Side-chain replacements in a nanobody against an antibiotic biosynthesis monooxygenase

The target was an antibiotic biosynthesis monooxygenase from Acidobacteriota: MAKMVLGVVARILAKPGRVVVVREGLTALLAPTRREPGCVTYQLMQNAQDPSDFTFYEQWTDAAALDAHSQSAHIAAAFSQLGDHLAAPPAVRRYSYIQP

The starting nanobody, numbered sequentially along its chain, was: QVQLVESGGGSVQPGESLRLSCQASGRNFWLYDMAWYRQAPGKQRELVARISFLGSERYGDSAWGRFTISRDNTRNTVYLQMTSLNVEDTAVYYCNGKRPSGPSPSERDNYWGRGTQVTVSS

This is the structural model for those sequences.
């Protein structure tokens, strides 16, 4: 049986003057996250017209993998350090892929 | 420091719905993993539902398929939508918040509300 991957889009907005520290903190998540069981895709993008606006594009094999990621030490540490540099709480949305 | 205040409890008949709310105060609510637990008289406190700060949801066996947890980080609020309630759902429902602090959350970063009573009876 084929399992459908879960899609995730997470928007992270840096405060004015905090773009570099936020970008560095978010970039540091890439390698450890990509090593997690069940991580299919984990990409960080910066809005071409607003450098304070970052987006993670993610795919996970199932909800359990995503749950483990959300509770991982590297995620907890990163967002604990980033908390005061963000203009708003992260906006996280989950998606099921639509099959034709 | 985080303070949690539950509301929305009450008495309902079997088959009805209730929505519980948990209002959080304190800095950086969005960094907390949030949960609902419940405790019936003479029973141990049990997990009902949890939602991570990234939105990952988990449900206890008794809640699966009937209850939905959600959070609104702009309003510092966590919700539990309960449907198809039965008499076994009668309990005090507690809001819980755990601070993800580096290598592990400590006991001092684990906050509880005072609870809200849900009673399901004919």
């Amino acid at each position: 049986m084929a399992k459908m991957v879960l899609g995730v889009v997470a928007r992270i907005l840096a405060k004015p003057g905090r773009v570099v520290v936020v970008r560095e903190g978010l970039t540091a998540l890439l390698a450890p996250t990509r090593r997690e069981p069940g991580c299919v895709t984990y990409q960080l993008m910066q809005n071409a017209q607003d450098p304070s606006d970052f987006t993670f594009y993610e795919q996970w094999t199932d909800a359990a993998a995503l749950d483990a990621h959300s509770q991982s030490a590297h995620i907890a540490a990163a967002f604990s350090q980033l908390g005061d540099h963000l203009a708003a709480p992260p906006a996280v949305r989950r998606y099921s892929y639509i099959q034709p | 420091q985080v303070q949690l205040v539950e509301s929305g409890g009450g008495s309902v008949q079997p088959g009805e719905s209730l929505r519980l709310s948990c209002q959080a105060s304190g800095r950086n609510f969005w960094l907390y993993d949030m949960a609902w637990y419940r405790q019936a008289p003479g029973k141990q406190r049990e997990l009902v539902a949890r939602i991570s700060f990234l939105g990952s949801e988990r449900y206890g066996d008794s809640a699966w398929g009937r209850f939905t947890i959600s959070r609104d980080n702009t309003r510092n609020t966590v919700y539990l939508q309960m449907t198809s309630l039965n008499v076994e759902d009668t309990a005090v429902y507690y809001c819980n918040g755990k601070r993800p602090s580096g290598p592990s959350p400590s006991e001092r970063d684990n906050y509880w509300g005072r609870g809200t009573q849900v009673t399901v009876s004919s």

Every structure and binding outcome described here came from computation, and none was measured.

The first step was D33N in the nanobody's CDR1, where the aspartate only grazed target Q71. The replacement was predicted to be beneficial and became the baseline, the design against which the next change was judged. N33 made equally little contact, but binder R50 gained a salt bridge to target D67. Removing a nearby negative charge may have freed that arginine to face the target.

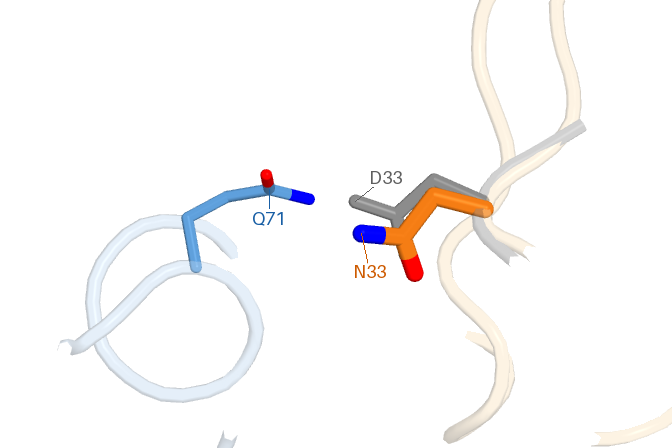
D33N is shown near target Q71, with the old side chain gray, the new one orange and the target blue. Throughout, dashed lines are the polar contacts of just the one model drawn; only those that persist from model to model count as bonds in the text.

In CDR2, E57D shortened a glutamate that lay against target R94 and formed a salt bridge with it. Predicted binding was stronger, and D57 was kept. The aspartate retained the charge but scarcely reached R94 in this model, so the contacts did not explain the gain.

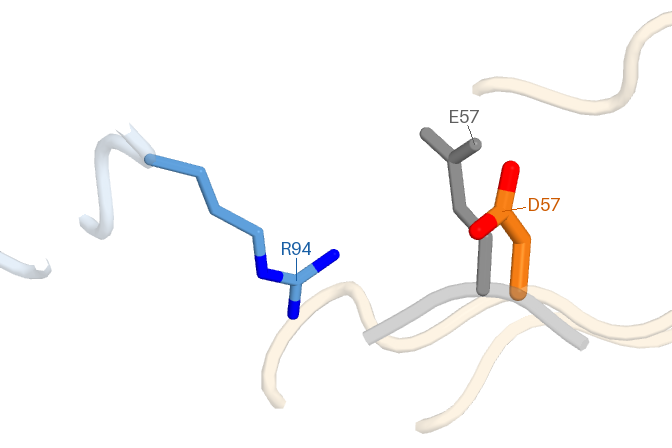
E57D is shown with target R94.

The next step combined L31N in CDR1 with P100A in CDR3. The leucine had rested on target F79 and the proline on target A76. The pair was predicted to be deleterious and was dropped. N31 had no lasting contact, and A100 only brushed A76. Lost nonpolar packing was a likely cause, although neither replacement was isolated.

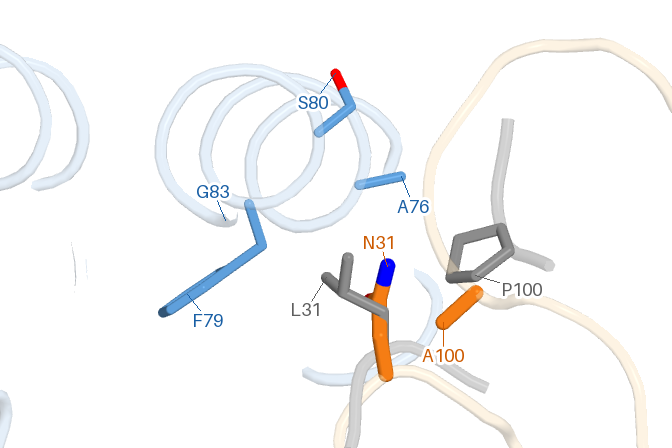
L31N and P100A are shown with target A76, F79, S80 and G83.

R27H and R50H together replaced arginines that formed salt bridges with target D84 and D67, respectively. Predicted binding was weaker, so both arginines stayed. Neither histidine held on to the target, and binder R58 lost its packing against D67. Histidine is shorter than arginine and mostly uncharged, which probably made it a poor partner for one or both aspartates.

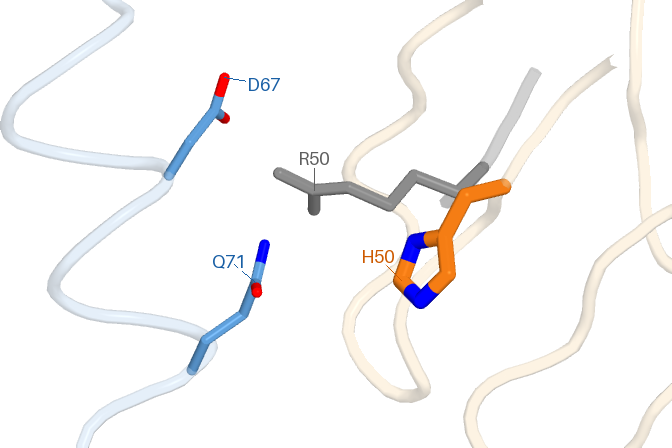
R50H is shown with target D67 and Q71.

P100V placed valine where the proline touched target A76. This was predicted to be advantageous and entered the baseline. V100 sat against the same alanine, leaving the reason uncertain. Its branched nonpolar side chain may have fitted the helix surface better, or the loop may have relaxed without proline.

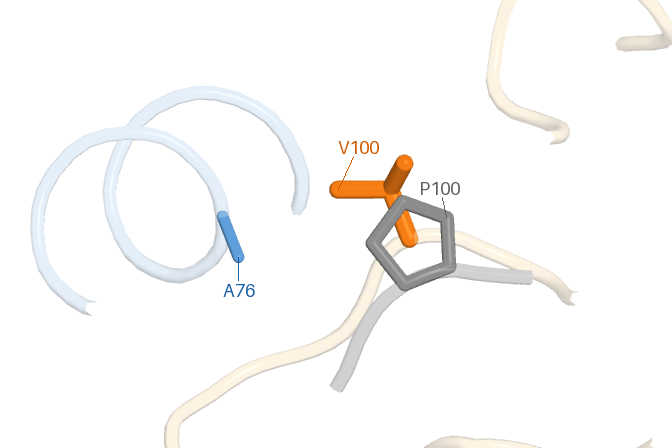
P100V is shown beside target A76.

R50D reversed the charge of the arginine paired with target D67. The change was predicted to be severely damaging and was rejected. D50 made no stable contact, and a new hydrogen bond from binder S56 to target R94 did not compensate. An attraction to D67 had probably become a repulsion.

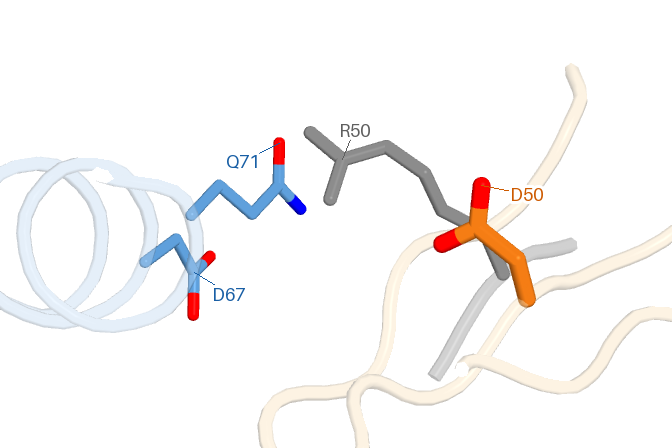
R50D is shown with target D67 and Q71.

S56T added a methyl group to a CDR2 serine that touched target D67 and hydrogen-bonded to it. The predicted effect was neutral, and the baseline kept serine. T56 preserved that bond, added another to target S70 and lay against L66, D67 and S70, while binder R58 gained a salt bridge to D67. More contacts did not in themselves mean stronger predicted binding.

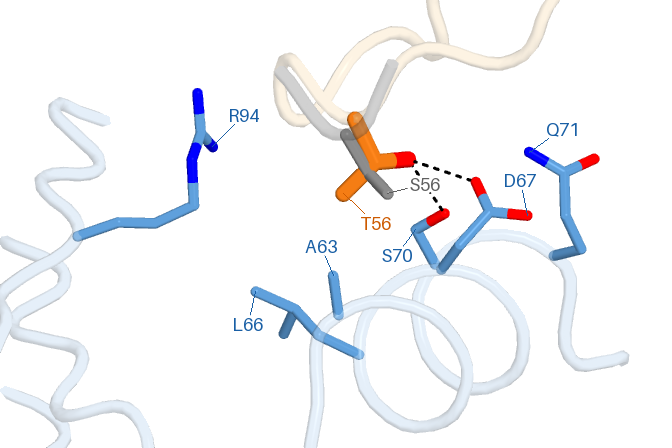
S56T is shown with nearby target residues, including L66, D67 and S70.

In CDR3, G102D put an acidic side chain on a glycine that skimmed target A76 and S80. It was predicted to be tolerated, without a gain, and was not adopted. D102 settled against target A77, whose methyl group presumably offered little to a carboxylate.

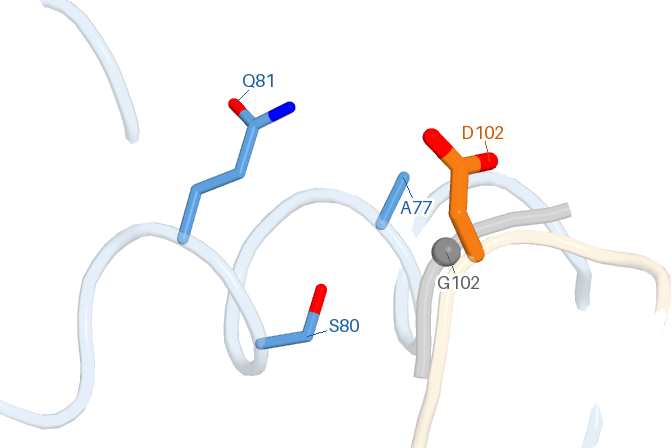
G102D is shown with target A77, S80 and Q81.

F53A removed a CDR2 aromatic ring that pressed against target I75 and F79. Predicted binding weakened, and F53 was retained. Alanine still touched F79 but lost I75, while binder L54 picked up contacts with both. That adjustment apparently could not replace the ring's coverage of this hydrophobic patch.

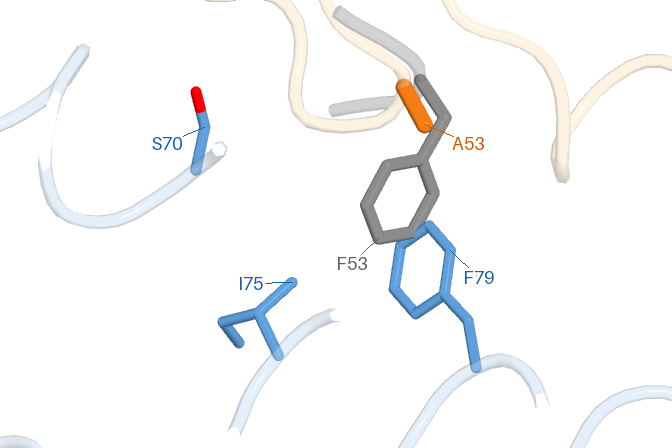
F53A is shown with target S70, I75 and F79.

R58N exchanged a CDR2 arginine lying along target D67 for a shorter, neutral residue. This step was predicted to be deleterious and was discarded. N58 made only glancing contact with target D67 and Q71, and D67 lost both its salt bridge to binder R50 and its hydrogen bond to binder S56. Binder R99 did gain a hydrogen bond to target S80, but the losses suggested that R58 supported a wider network around D67.

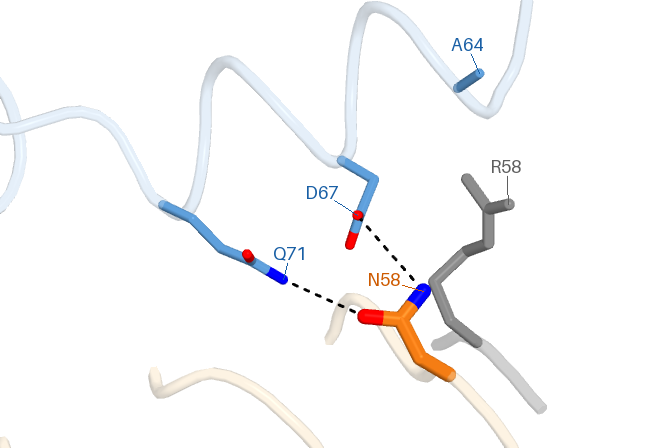
R58N is shown with target A64, D67 and Q71.

L54M substituted a longer, unbranched side chain for the CDR2 leucine that rested on target S70. Predicted binding was much weaker, so leucine remained. Methionine kept the S70 contact and also reached target I75. The contacts alone did not account for the loss, though a poorer match in shape was possible.

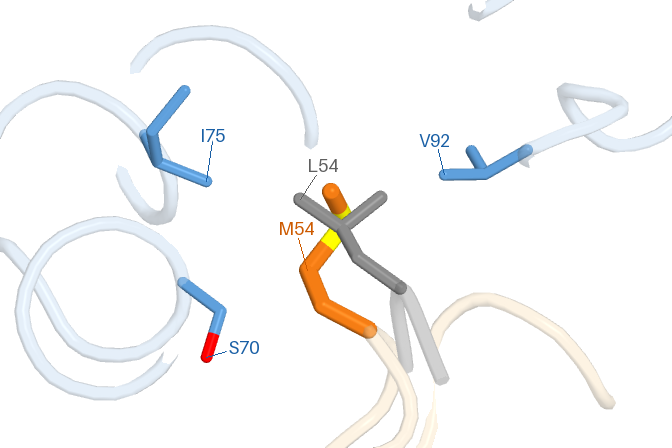
L54M is shown with target S70, I75 and V92.

S56P removed the hydroxyl through which the serine hydrogen-bonded to target D67. The replacement was predicted to be neutral and was not carried forward. Proline fitted against target L66, D67 and S70, and this broader packing may have offset the missing bond.

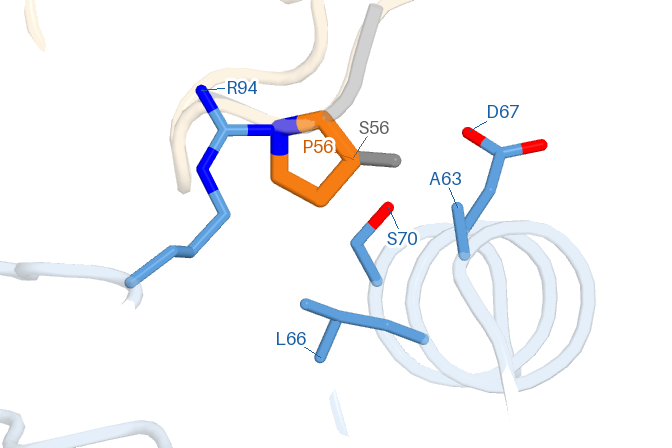
S56P is shown with nearby target residues, including L66, D67 and S70.

N33G and L54V were then made together, changing the asparagine at the edge of target Q71 and the leucine against target S70. The combination was predicted to be highly damaging, and the baseline stood. The nanobody could not be placed reliably on the target, so no new contacts could be read. Either a more flexible CDR1 or the shorter side chain at position 54 could have contributed.

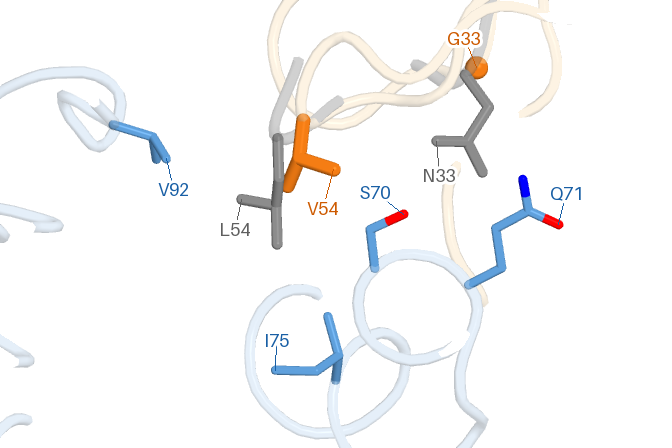
N33G and L54V are shown with target S70, Q71, I75 and V92.

R58K put lysine in place of the arginine alongside target D67. Predicted binding was essentially unchanged, and arginine was kept. K58 hardly touched D67, yet it avoided the penalty seen with asparagine. A long, positively charged side chain therefore seemed more important here than close packing.

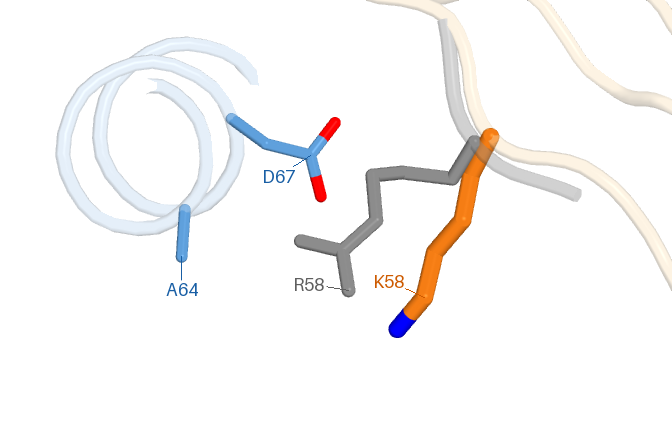
R58K is shown with target A64 and D67.

L54F introduced an aromatic ring where the leucine met target S70. It was predicted to be strongly deleterious and was set aside. F54 contacted target H69, S70, I75 and V92, so lack of contact was not the explanation. Together with the methionine result, this suggested that the site favored leucine's particular size and shape.

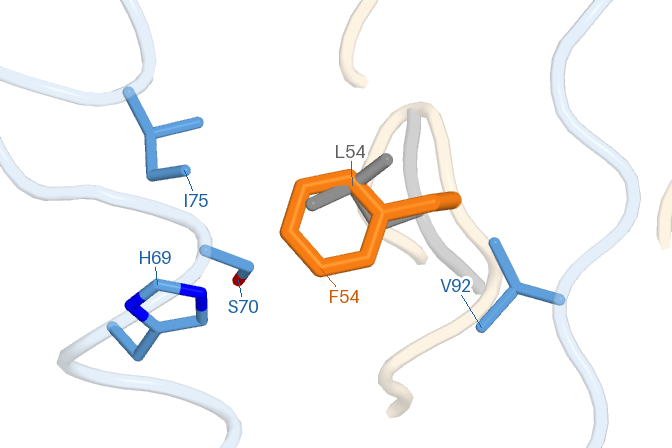
L54F is shown with target H69, S70, I75 and V92.

Another step paired S56T with G102A. The serine had hydrogen-bonded to target D67, and the glycine had lightly touched target A76 and S80. The pair was predicted to be beneficial, and both joined the baseline. T56 lay against target L66 and D67 and hydrogen-bonded to D67 and S70, binder R58 regained its salt bridge to D67, and A102 met target A77. Since S56T alone had been neutral, the small nonpolar contact from A102 probably supplied the difference, either by itself or in concert with threonine.

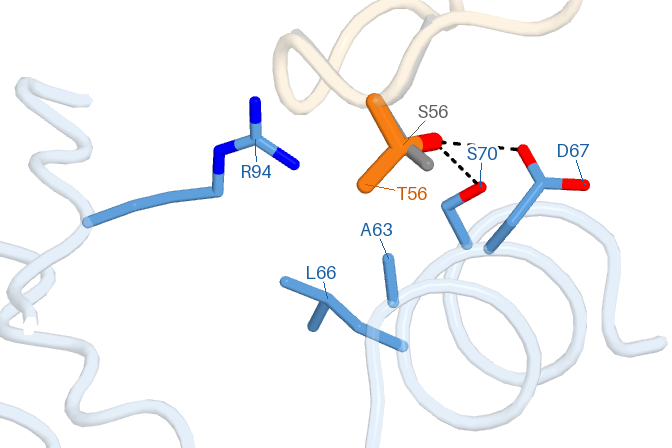
S56T, made here with G102A, is shown with target residues including L66, D67 and S70.

The best design thus carried D33N, E57D, P100V, S56T and G102A. Its predicted binding was much stronger than that of the starting nanobody, with moderate confidence in the modelled interface. Its sequence was: QVQLVESGGGSVQPGESLRLSCQASGRNFWLYNMAWYRQAPGKQRELVARISFLGTDRYGDSAWGRFTISRDNTRNTVYLQMTSLNVEDTAVYYCNGKRVSAPSPSERDNYWGRGTQVTVSS

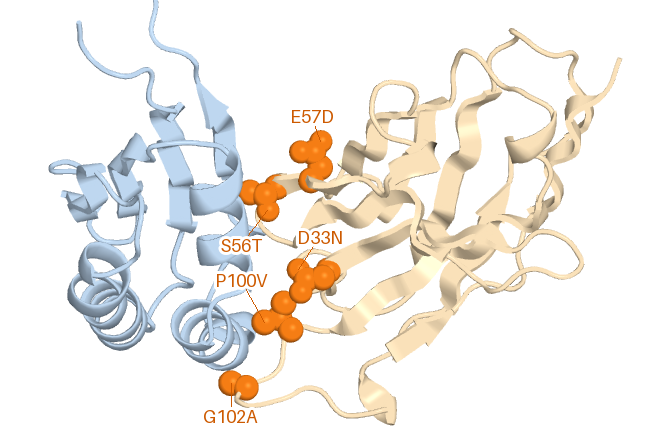
The final complex is shown with the target pale blue, the nanobody pale orange and the replaced side chains as orange spheres.

Overall, the predictions favored a binder that covered the target's hydrophobic patch and matched the charges around it. Aromatic F53 covered target I75 and F79, with L31 also on F79. W30, which was never varied, spanned target F79, G83, L86, P89 and P90. Near target D67, the preference was for arginine at binder position 50, arginine or lysine at 58, and neutral asparagine over aspartate at 33. Binder R27 and D57 formed salt bridges with target D84 and R94, respectively, in the final model.

Against target S70, the models favored leucine at 54, accompanied by hydrogen bonds from binder S52 and T56, although position 56 also accepted serine or proline. Compact nonpolar residues at 100 and 102 suited target A76 and A77. The predictions argued against an acid at 50, a short neutral residue at 58, loss of the ring at 53, and longer or bulkier side chains at 54, even when these touched more of the target.